A phenylalanine on an exposed β-strand marks the centre of this site on MMP0618, an uncharacterized protein from Methanococcus maripaludis. A 71-residue minibinder approaches it with both a strand and a helix.

Target sequence: MRILLKLFVESQNLGKAINALSEGGISGFYLKEYQGMSPDDWKGFLLAEEPEMAIKIVNELSQDTVVINSIVNIECLGKIKELVRKKLENDRYTLVELPVLGMEVNSPE

Starting binder: SEEFKRKVSEAIESFFEKLREAGATGYKVPFLSKGNEYYVQIYPPIENPPEEVKKLIQDFHGKIVEIILNR

Predicted complex (target, then binder):
Amino acid sequence: MRILLKLFVESQNLGKAINALSEGGISGFYLKEYQGMSPDDWKGFLLAEEPEMAIKIVNELSQDTVVINSIVNIECLGKIKELVRKKLENDRYTLVELPVLGMEVNSPE
Amino acid sequence: SEEFKRKVSEAIESFFEKLREAGATGYKVPFLSKGNEYYVQIYPPIENPPEEVKKLIQDFHGKIVEIILNR
Repeated sequence: MRILLKLFVESQNLGKAINALSEGGISGFYLKEYQGMSPDDWKGFLLAEEPEMAIKIVNELSQDTVVINSIVNIECLGKIKELVRKKLENDRYTLVELPVLGMEVNSPE
Repeated sequence: SEEFKRKVSEAIESFFEKLREAGATGYKVPFLSKGNEYYVQIYPPIENPPEEVKKLIQDFHGKIVEIILNR
């Protein structure tokens, strides 16, 4: 059985996150850089009368986030989660685990 | 950028050379970069790699991240 892992980290922690996943046995990854605000950051958001000020406030509250996706064998999942918890214990992250019902790979030679 | 593509190609070639020296052949390493998205995968996945090969994979993933961060 395969699991799709989605690990969200702040951009400054990308290297640490990949080290944890790779030590845990991932064979590859997809990553995407985002600029976004967490739900907790919304509590501090101020409405501005001028569009330019509103944009400035959003930019100052925004955090650079990276999502890392990797499909792994379930046998590796326990070790990966342990390594993520240990290496990122002082860092903000979200780990999502989704079952993969099936996977077909076509690689013509 | 051409420098970015060259650095990635060199990292993949270096990884293949190290794999070959450890007796591991027959793999592909597709790499895709588009805007703020990146994808790298060893293909087919190396099952139950010996510790030497596992370290090569870890070093390779770290190198790819380093190249991405310093683009």

In the starting complex, the binder's second strand pairs with the target strand that carries this residue, Phe29. Binder Asn36, Tyr38, Val40 and Ile42 form backbone hydrogen bonds with target Glu33, Leu31, Phe29 and Ser27, respectively. Alongside, the binder's second helix rests on the target's helical surface from Leu14 to Glu23.

All structures here are computer models, and all effects on binding are predicted from them, not measured. Each variant is compared with its parent, the best design so far, and mutations always refer to the binder.

## Variant 1

The p.Gln41Asn variant is predicted to leave the binder better able to bind the target. On the pairing strand, Gln41 touches and hydrogen-bonds to target Ser27. Asparagine, one methylene shorter, keeps a bond to Ser27, lies against target Gly28 and bonds to its backbone. Binder His61 also gains a bond to the Ser27 backbone, so the shorter amide may suit the local fit in this parent. The variant becomes the new parent.

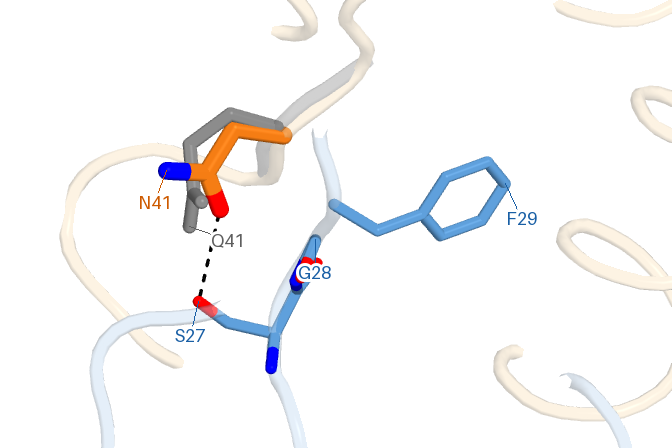
The p.Gln41Asn mutation, with the old side chain in gray, the new one in orange, and target Ser27, Gly28 and Phe29 in blue. In every panel, a dashed line is a polar contact in that particular model; the text counts only contacts that most of the models share.

## Variant 2

In mutant p.Lys28Arg, predicted binding is preserved. Lys28, in a binder loop, only grazes the target's C-terminal tail, whereas arginine forms a salt bridge with Glu109 there. Meanwhile, binder Ile42 loses its backbone bond to target Ser27. The changes may cancel, or an ion pair at a chain end may simply be worth little. The parent stays.

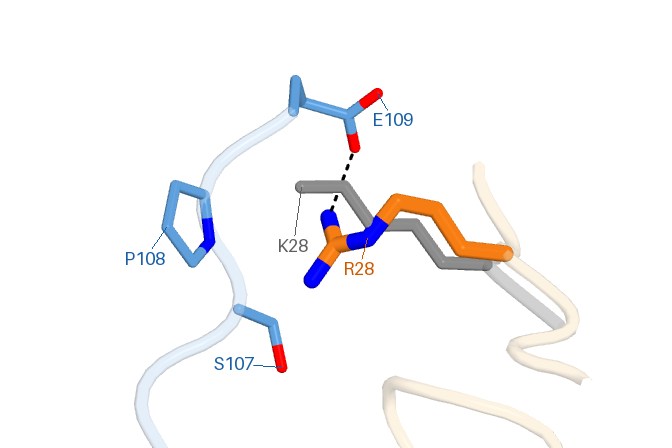
The p.Lys28Arg mutation beside target Ser107, Pro108 and Glu109.

## Variant 3

Once p.Leu32Arg, p.Asn41Gln and p.Lys54Arg are made, the binder is expected to grip the target about as tightly as the parent does. Position 32, on the binder's first strand, has no lasting target contact with either side chain. Gln41 bonds to target Ser27 but gives up the bond to Gly28. On the second helix, Arg54 still touches target Glu23, without lysine's bond to its backbone. These rearrangements appear to balance, and none of the mutations is kept.

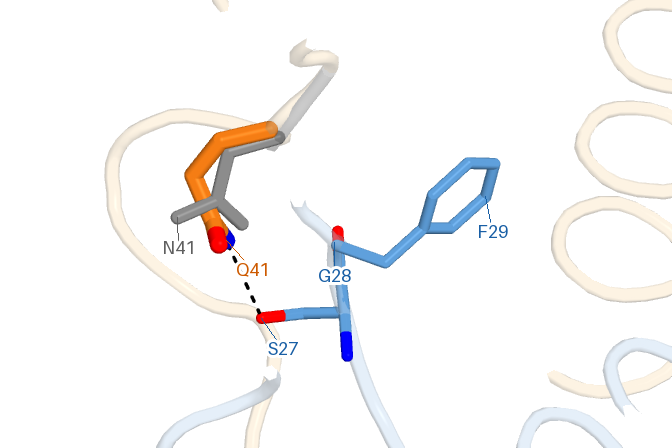
The p.Asn41Gln mutation with target Ser27, Gly28 and Phe29.

## Variant 4

With p.Ile42Pro, p.Asn48Asp and p.Gln58Arg, the binder's modelled hold on the target loosens greatly. Proline has no backbone amide hydrogen and restricts the chain's shape. Placed just past the pairing strand, it no longer makes the backbone bond to target Ser27, and neighbouring Asn41 lets go of target Ser27 and Gly28. On the helix, Arg58 keeps contact with target Ser22 but not Glu23, while loop position 48 stays off the interface. Distortion by proline is a plausible cause, though it is not tested alone. The variant is discarded.

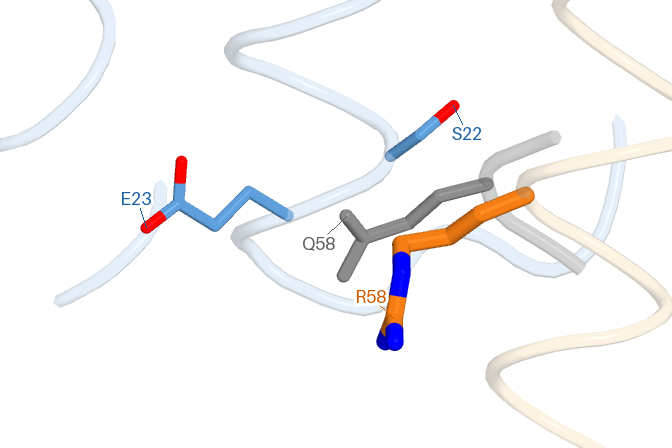
The p.Gln58Arg mutation with target Ser22 and Glu23.

## Variant 5

The combination of p.Tyr39Phe, p.Lys54Arg and p.Gly62Met is predicted to be slightly beneficial for binding. Gly62, on the second helix, has no side chain to offer, but methionine reaches target Gly15, Ile18 and Asn19, probably filling space between the helices. Phe39 lies against target Tyr30 as tyrosine does. Arg54 bonds to the backbone of target Ser22 instead of Glu23 and remains near the like-charged target Lys79.

Salt bridges also appear from binder Glu37 to target Lys32 and from binder Glu47 to target Arg2, while the backbone bond of binder Ile42 is lost. The gain belongs to the three mutations as a group, and all are carried forward.

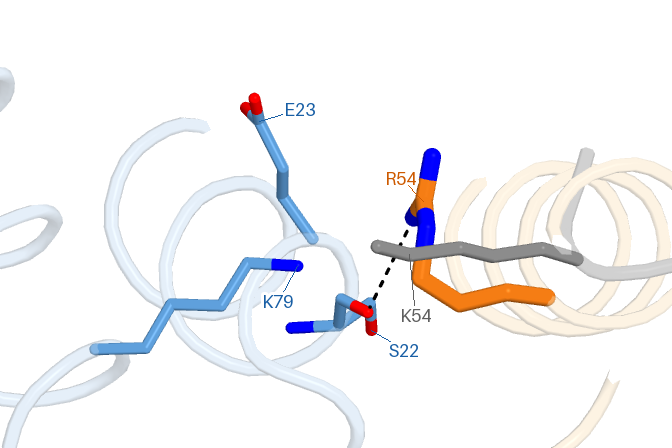
The p.Lys54Arg mutation with target Ser22, Glu23 and Lys79.

## Variant 6

The p.Asn41Gln variant is computed to leave the binder about as able to bind the target as before. Glutamine exchanges a bond to the backbone of target Gly28 for one to that of Ser27. Binder Ile42 regains its backbone bond, but the salt bridges of binder Glu37 and Glu47 disappear. Asparagine's earlier advantage thus seems to depend on the surrounding sequence. The parent keeps Asn41.

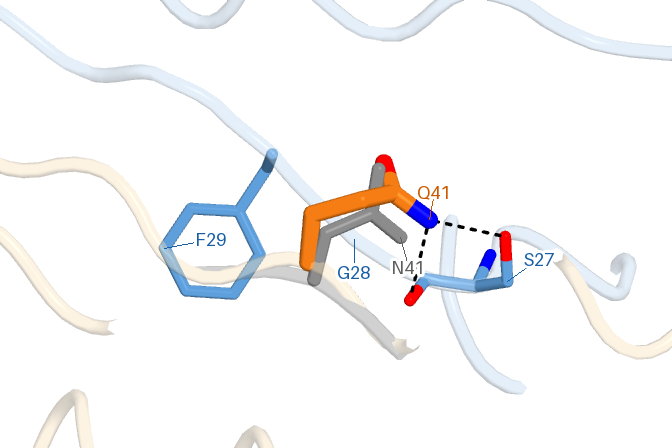
The p.Asn41Gln mutation beside target Ser27, Gly28 and Phe29.

## Variant 7

In the mutant carrying p.Tyr38Met, p.Arg54Asn and p.His61Ser, predicted binding is sharply diminished. In the parent, Tyr38 rests on target Leu31, Arg54 meets target Ser22 and Glu23, and His61 nestles among target Ser22, Ile26, Ser27 and Phe29. The variant cannot be placed reliably on the target, so its contacts are unknown. Smaller side chains may undermine the strand and helix together. The parent stays.

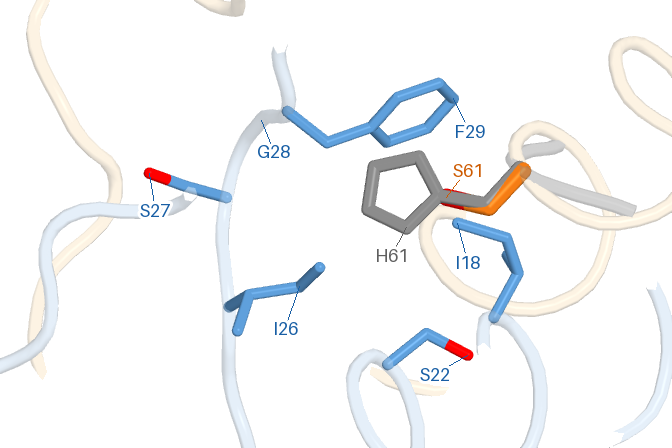
The p.His61Ser mutation with target Ile18, Ser22 and Ile26 through Phe29.

## Variant 8

Once p.Glu47Asp, p.Arg54Lys and p.Gln58Arg are made, the binder is expected to grip more loosely than the parent. Loop residue Glu47 forms a salt bridge with target Arg2 and a hydrogen bond with target Asn73, and the shorter aspartate scarcely reaches either. Lys54 loses contact with target Ser22 and Glu23 yet stays near the positive Lys79. Arg58 trades a hydrogen bond to target Asn19 for a salt bridge with Glu23, which apparently cannot repay the losses. None is retained.

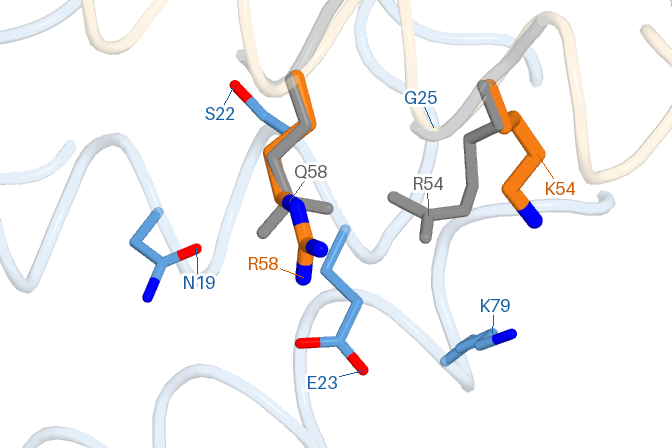
The p.Gln58Arg and p.Arg54Lys mutations with target Asn19, Ser22, Glu23 and Lys79.

## Variant 9

Relative to the parent, p.His61Phe is predicted to be neutral for binding. Phenylalanine cannot make histidine's hydrogen bonds to target Ser22 and the Ser27 backbone, but its ring covers target Ile26 through Phe29. Contacts elsewhere are both gained and lost. The result suggests that a flat ring filling this space can make up for the missing bonds. His61 remains in the parent.

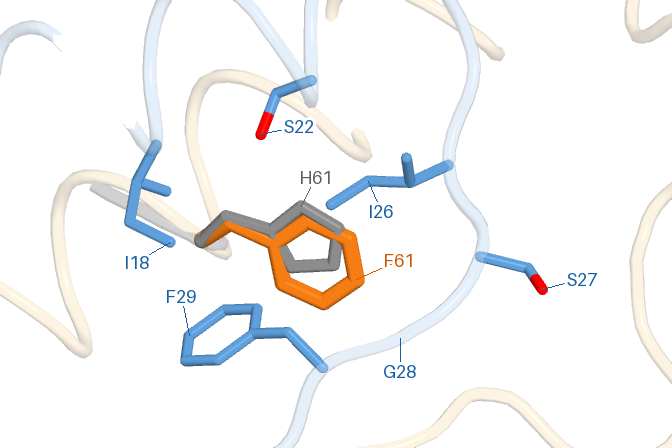
The p.His61Phe mutation with target Ile18, Ser22 and Ile26 through Phe29.

## Variant 10

With p.Gln58Leu, the computed hold on the target loosens slightly. Gln58 hydrogen-bonds to target Asn19 and lies against Ser22 and Glu23, whereas leucine touches only Asn19. One helical turn away, binder Arg54 also loses its contacts with Ser22 and Glu23. This polar stretch of the target probably suits an amide better than a hydrocarbon, and Gln58 stays.

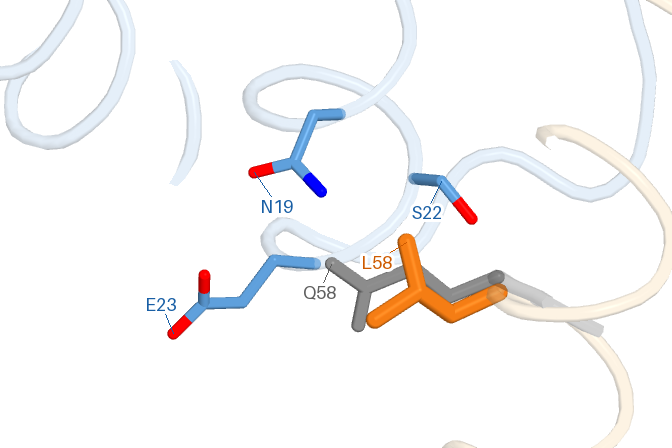
The p.Gln58Leu mutation with target Asn19, Ser22 and Glu23.

## Variant 11

The p.Ile42Gln variant is predicted to leave the binder far less able to bind the target. Ile42 only brushes target Ser27 in this parent. Glutamine contacts target Ser27, Gly28 and Ile71, and hydrogen-bonds to target Ser70 and the Ile71 backbone. However, binder Asn41 loses its bond to Ser27, and binder His61 no longer rests against target Ser22. The added contacts do not explain the decline; isoleucine may instead help to hold the binder's own loop in shape. The mutation is dropped.

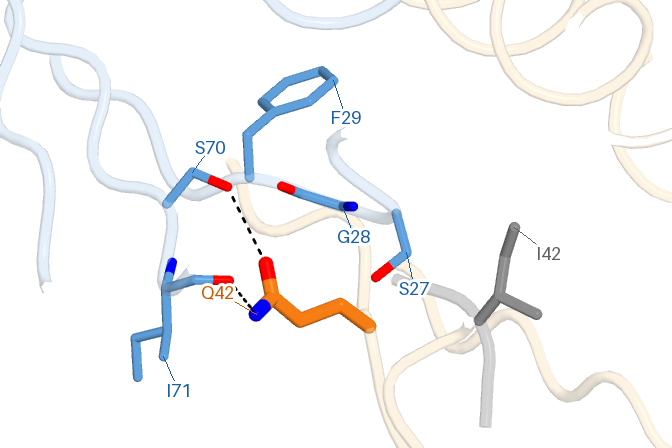
The p.Ile42Gln mutation with target Ser27, Gly28, Phe29, Ser70 and Ile71.

## Variant 12

In the mutant carrying p.Glu37Trp, p.Phe39Met and p.Met62His, modelled binding is greatly diminished. In the parent, Glu37 hydrogen-bonds to target Tyr30 and pairs with the charge of Lys32, Phe39 also meets Tyr30, and Met62 lies on the target helix. No trustworthy arrangement of the variant complex emerges. Losing the carboxylate, the phenyl ring or the flexible nonpolar chain could each contribute. The parent is unchanged.

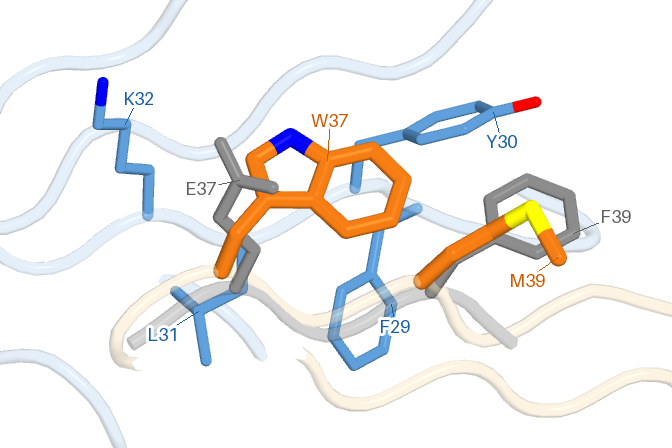
The p.Glu37Trp and p.Phe39Met mutations with target Phe29, Tyr30, Leu31 and Lys32.

## Variant 13

Once p.Ile42Ser is made, the binder is expected to grip more loosely than the parent. Serine, like isoleucine, makes only glancing contact with target Ser27, but binder Asn41 loses its bond to that residue and no longer lies against target Gly28. Proline and glutamine at position 42 are accompanied by these same losses, which suggests that isoleucine supports the end of the pairing strand. Ile42 is kept.

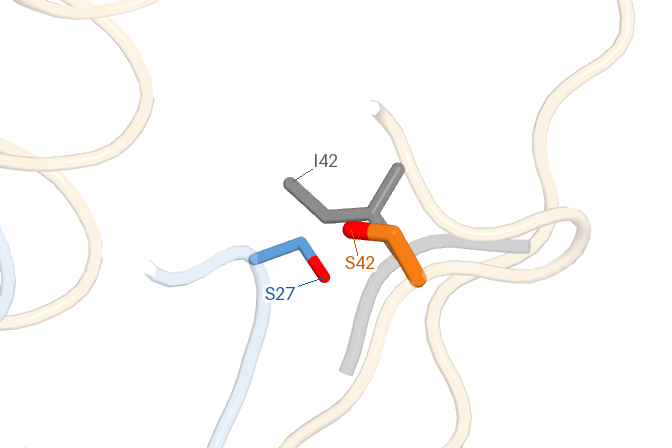
The p.Ile42Ser mutation beside target Ser27.

## Variant 14

With p.Asn41Thr, the predicted hold on the target tightens slightly. Threonine gives up asparagine's hydrogen bonds to target Ser27 and Gly28 and hardly meets either residue. The backbone bond from binder Ile42 to Ser27 returns, while binder Glu37 loses its salt bridge. Contacts alone do not account for the gain, but β-branched residues favor extended backbones, so threonine may steady the strand. This variant becomes the parent.

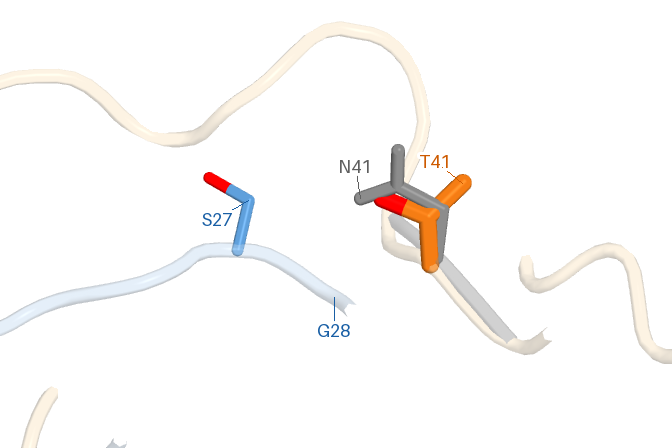
The p.Asn41Thr mutation with target Ser27 and Gly28.

## Variant 15

Relative to the parent, p.His61Val is predicted to be strongly detrimental to binding. Histidine spans the space from target Ser22 to Phe29, and with valine the binder has no dependable placement. Since phenylalanine is tolerated here, lost hydrogen bonds are unlikely to be the whole cause. Valine is probably too short to replace a ring, and it is also less suited to a helix. His61 stays.

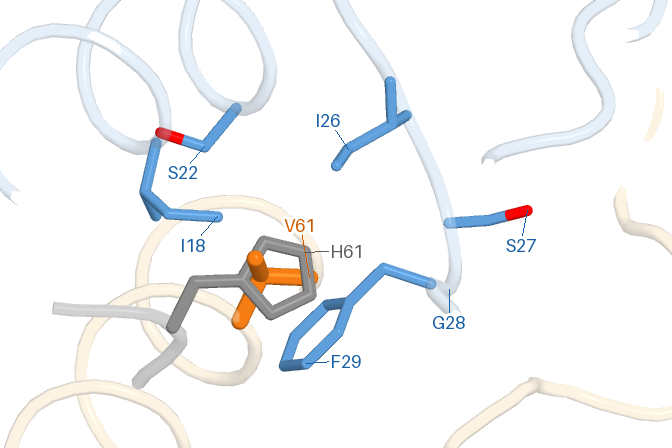
The p.His61Val mutation with target Ile18, Ser22 and Ile26 through Phe29.

## Variant 16

Together, p.Tyr38Met, p.Phe39Ile and p.Arg71Asn are computed to leave the binder far less able to bind the target. Met38 and Ile39 retain their contacts with target Leu31 and Tyr30, respectively, but Asn71 cannot make the C-terminal arginine's salt bridge with target Glu33. Binder Ile42 and His61 also lose their bonds to the backbone of target Ser27. The missing charge, the missing rings or both may be responsible. The variant is set aside.

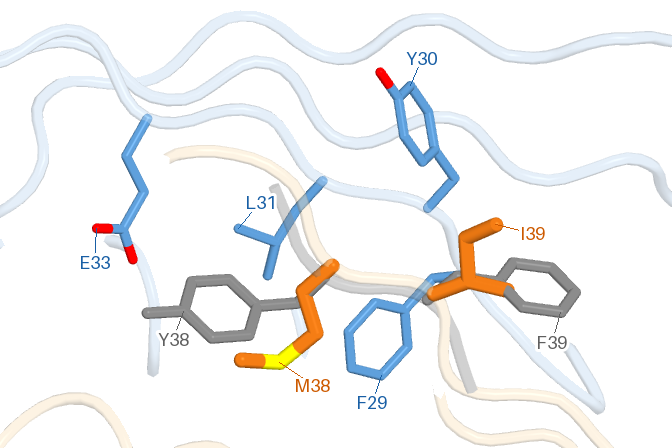
The p.Tyr38Met and p.Phe39Ile mutations with target Phe29, Tyr30, Leu31 and Glu33.

## Variant 17

In the mutant carrying p.Ser9Glu, p.Thr41Gln and p.Met62Gly, predicted binding is diminished. Position 9, on the binder's first helix, has no persistent target contact before or after. Gln41 adds hydrogen bonds to target Ser27, but Gly62 abandons target Gly15, Ile18 and Asn19. This agrees with a useful role for methionine, although position 62 is never changed alone. The parent is retained.

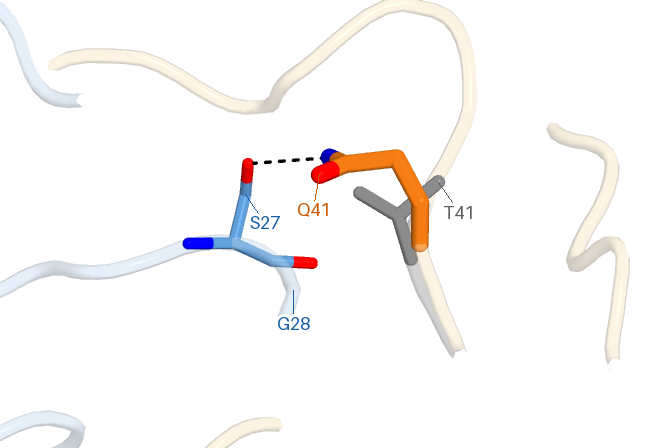
The p.Thr41Gln mutation with target Ser27 and Gly28.

## The resulting design

The best design overall is variant 14, which is predicted to bind far better than the starting binder. It differs from that sequence by p.Tyr39Phe, p.Gln41Thr, p.Lys54Arg and p.Gly62Met.

Final binder: SEEFKRKVSEAIESFFEKLREAGATGYKVPFLSKGNEYFVTIYPPIENPPEEVRKLIQDFHMKIVEIILNR

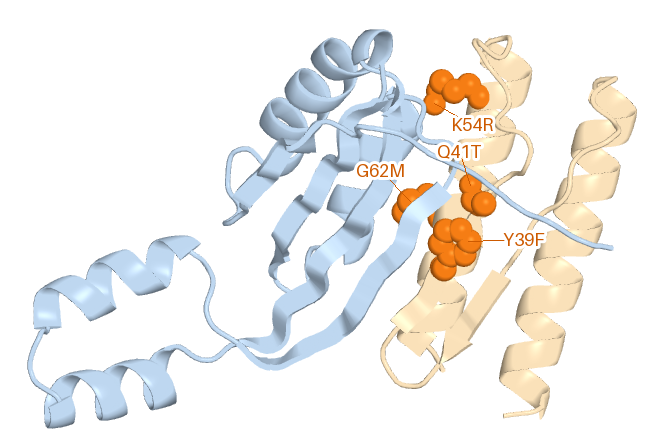
The final complex, with the target in pale blue, the binder in pale orange, and side chains that differ from the start as orange spheres.

## What the target wants

The predictions favor a binder that pairs its backbone with target Ser27 through Glu33, using positions 36, 38, 40 and 42. The favored strand has glutamate at 37 facing target Tyr30 and Lys32, aromatic residues at 38 and 39, and valine at 40 against target Phe29, although none of these is tested singly. Threonine has a slight edge at 41, and isoleucine is preferred at 42.

On the binder helix, the predictions favor a ring at 61, either histidine or phenylalanine, and glutamine at 58 facing the target's polar Asn19, Ser22 and Glu23. Nonpolar Met62, Val65 and Leu69 cover the surface around target Leu14 and Ile18. At the margins, binder Glu47 and Arg71 complement target Arg2 and Glu33, though their separate worth is uncertain.

The changes to avoid are small side chains at binder position 61 and polar residues, or probably proline, at 42. Extra hydrogen bonds and salt bridges do not reliably improve predicted binding, which appears to depend more on keeping the strand paired and the space beside target Phe29 filled.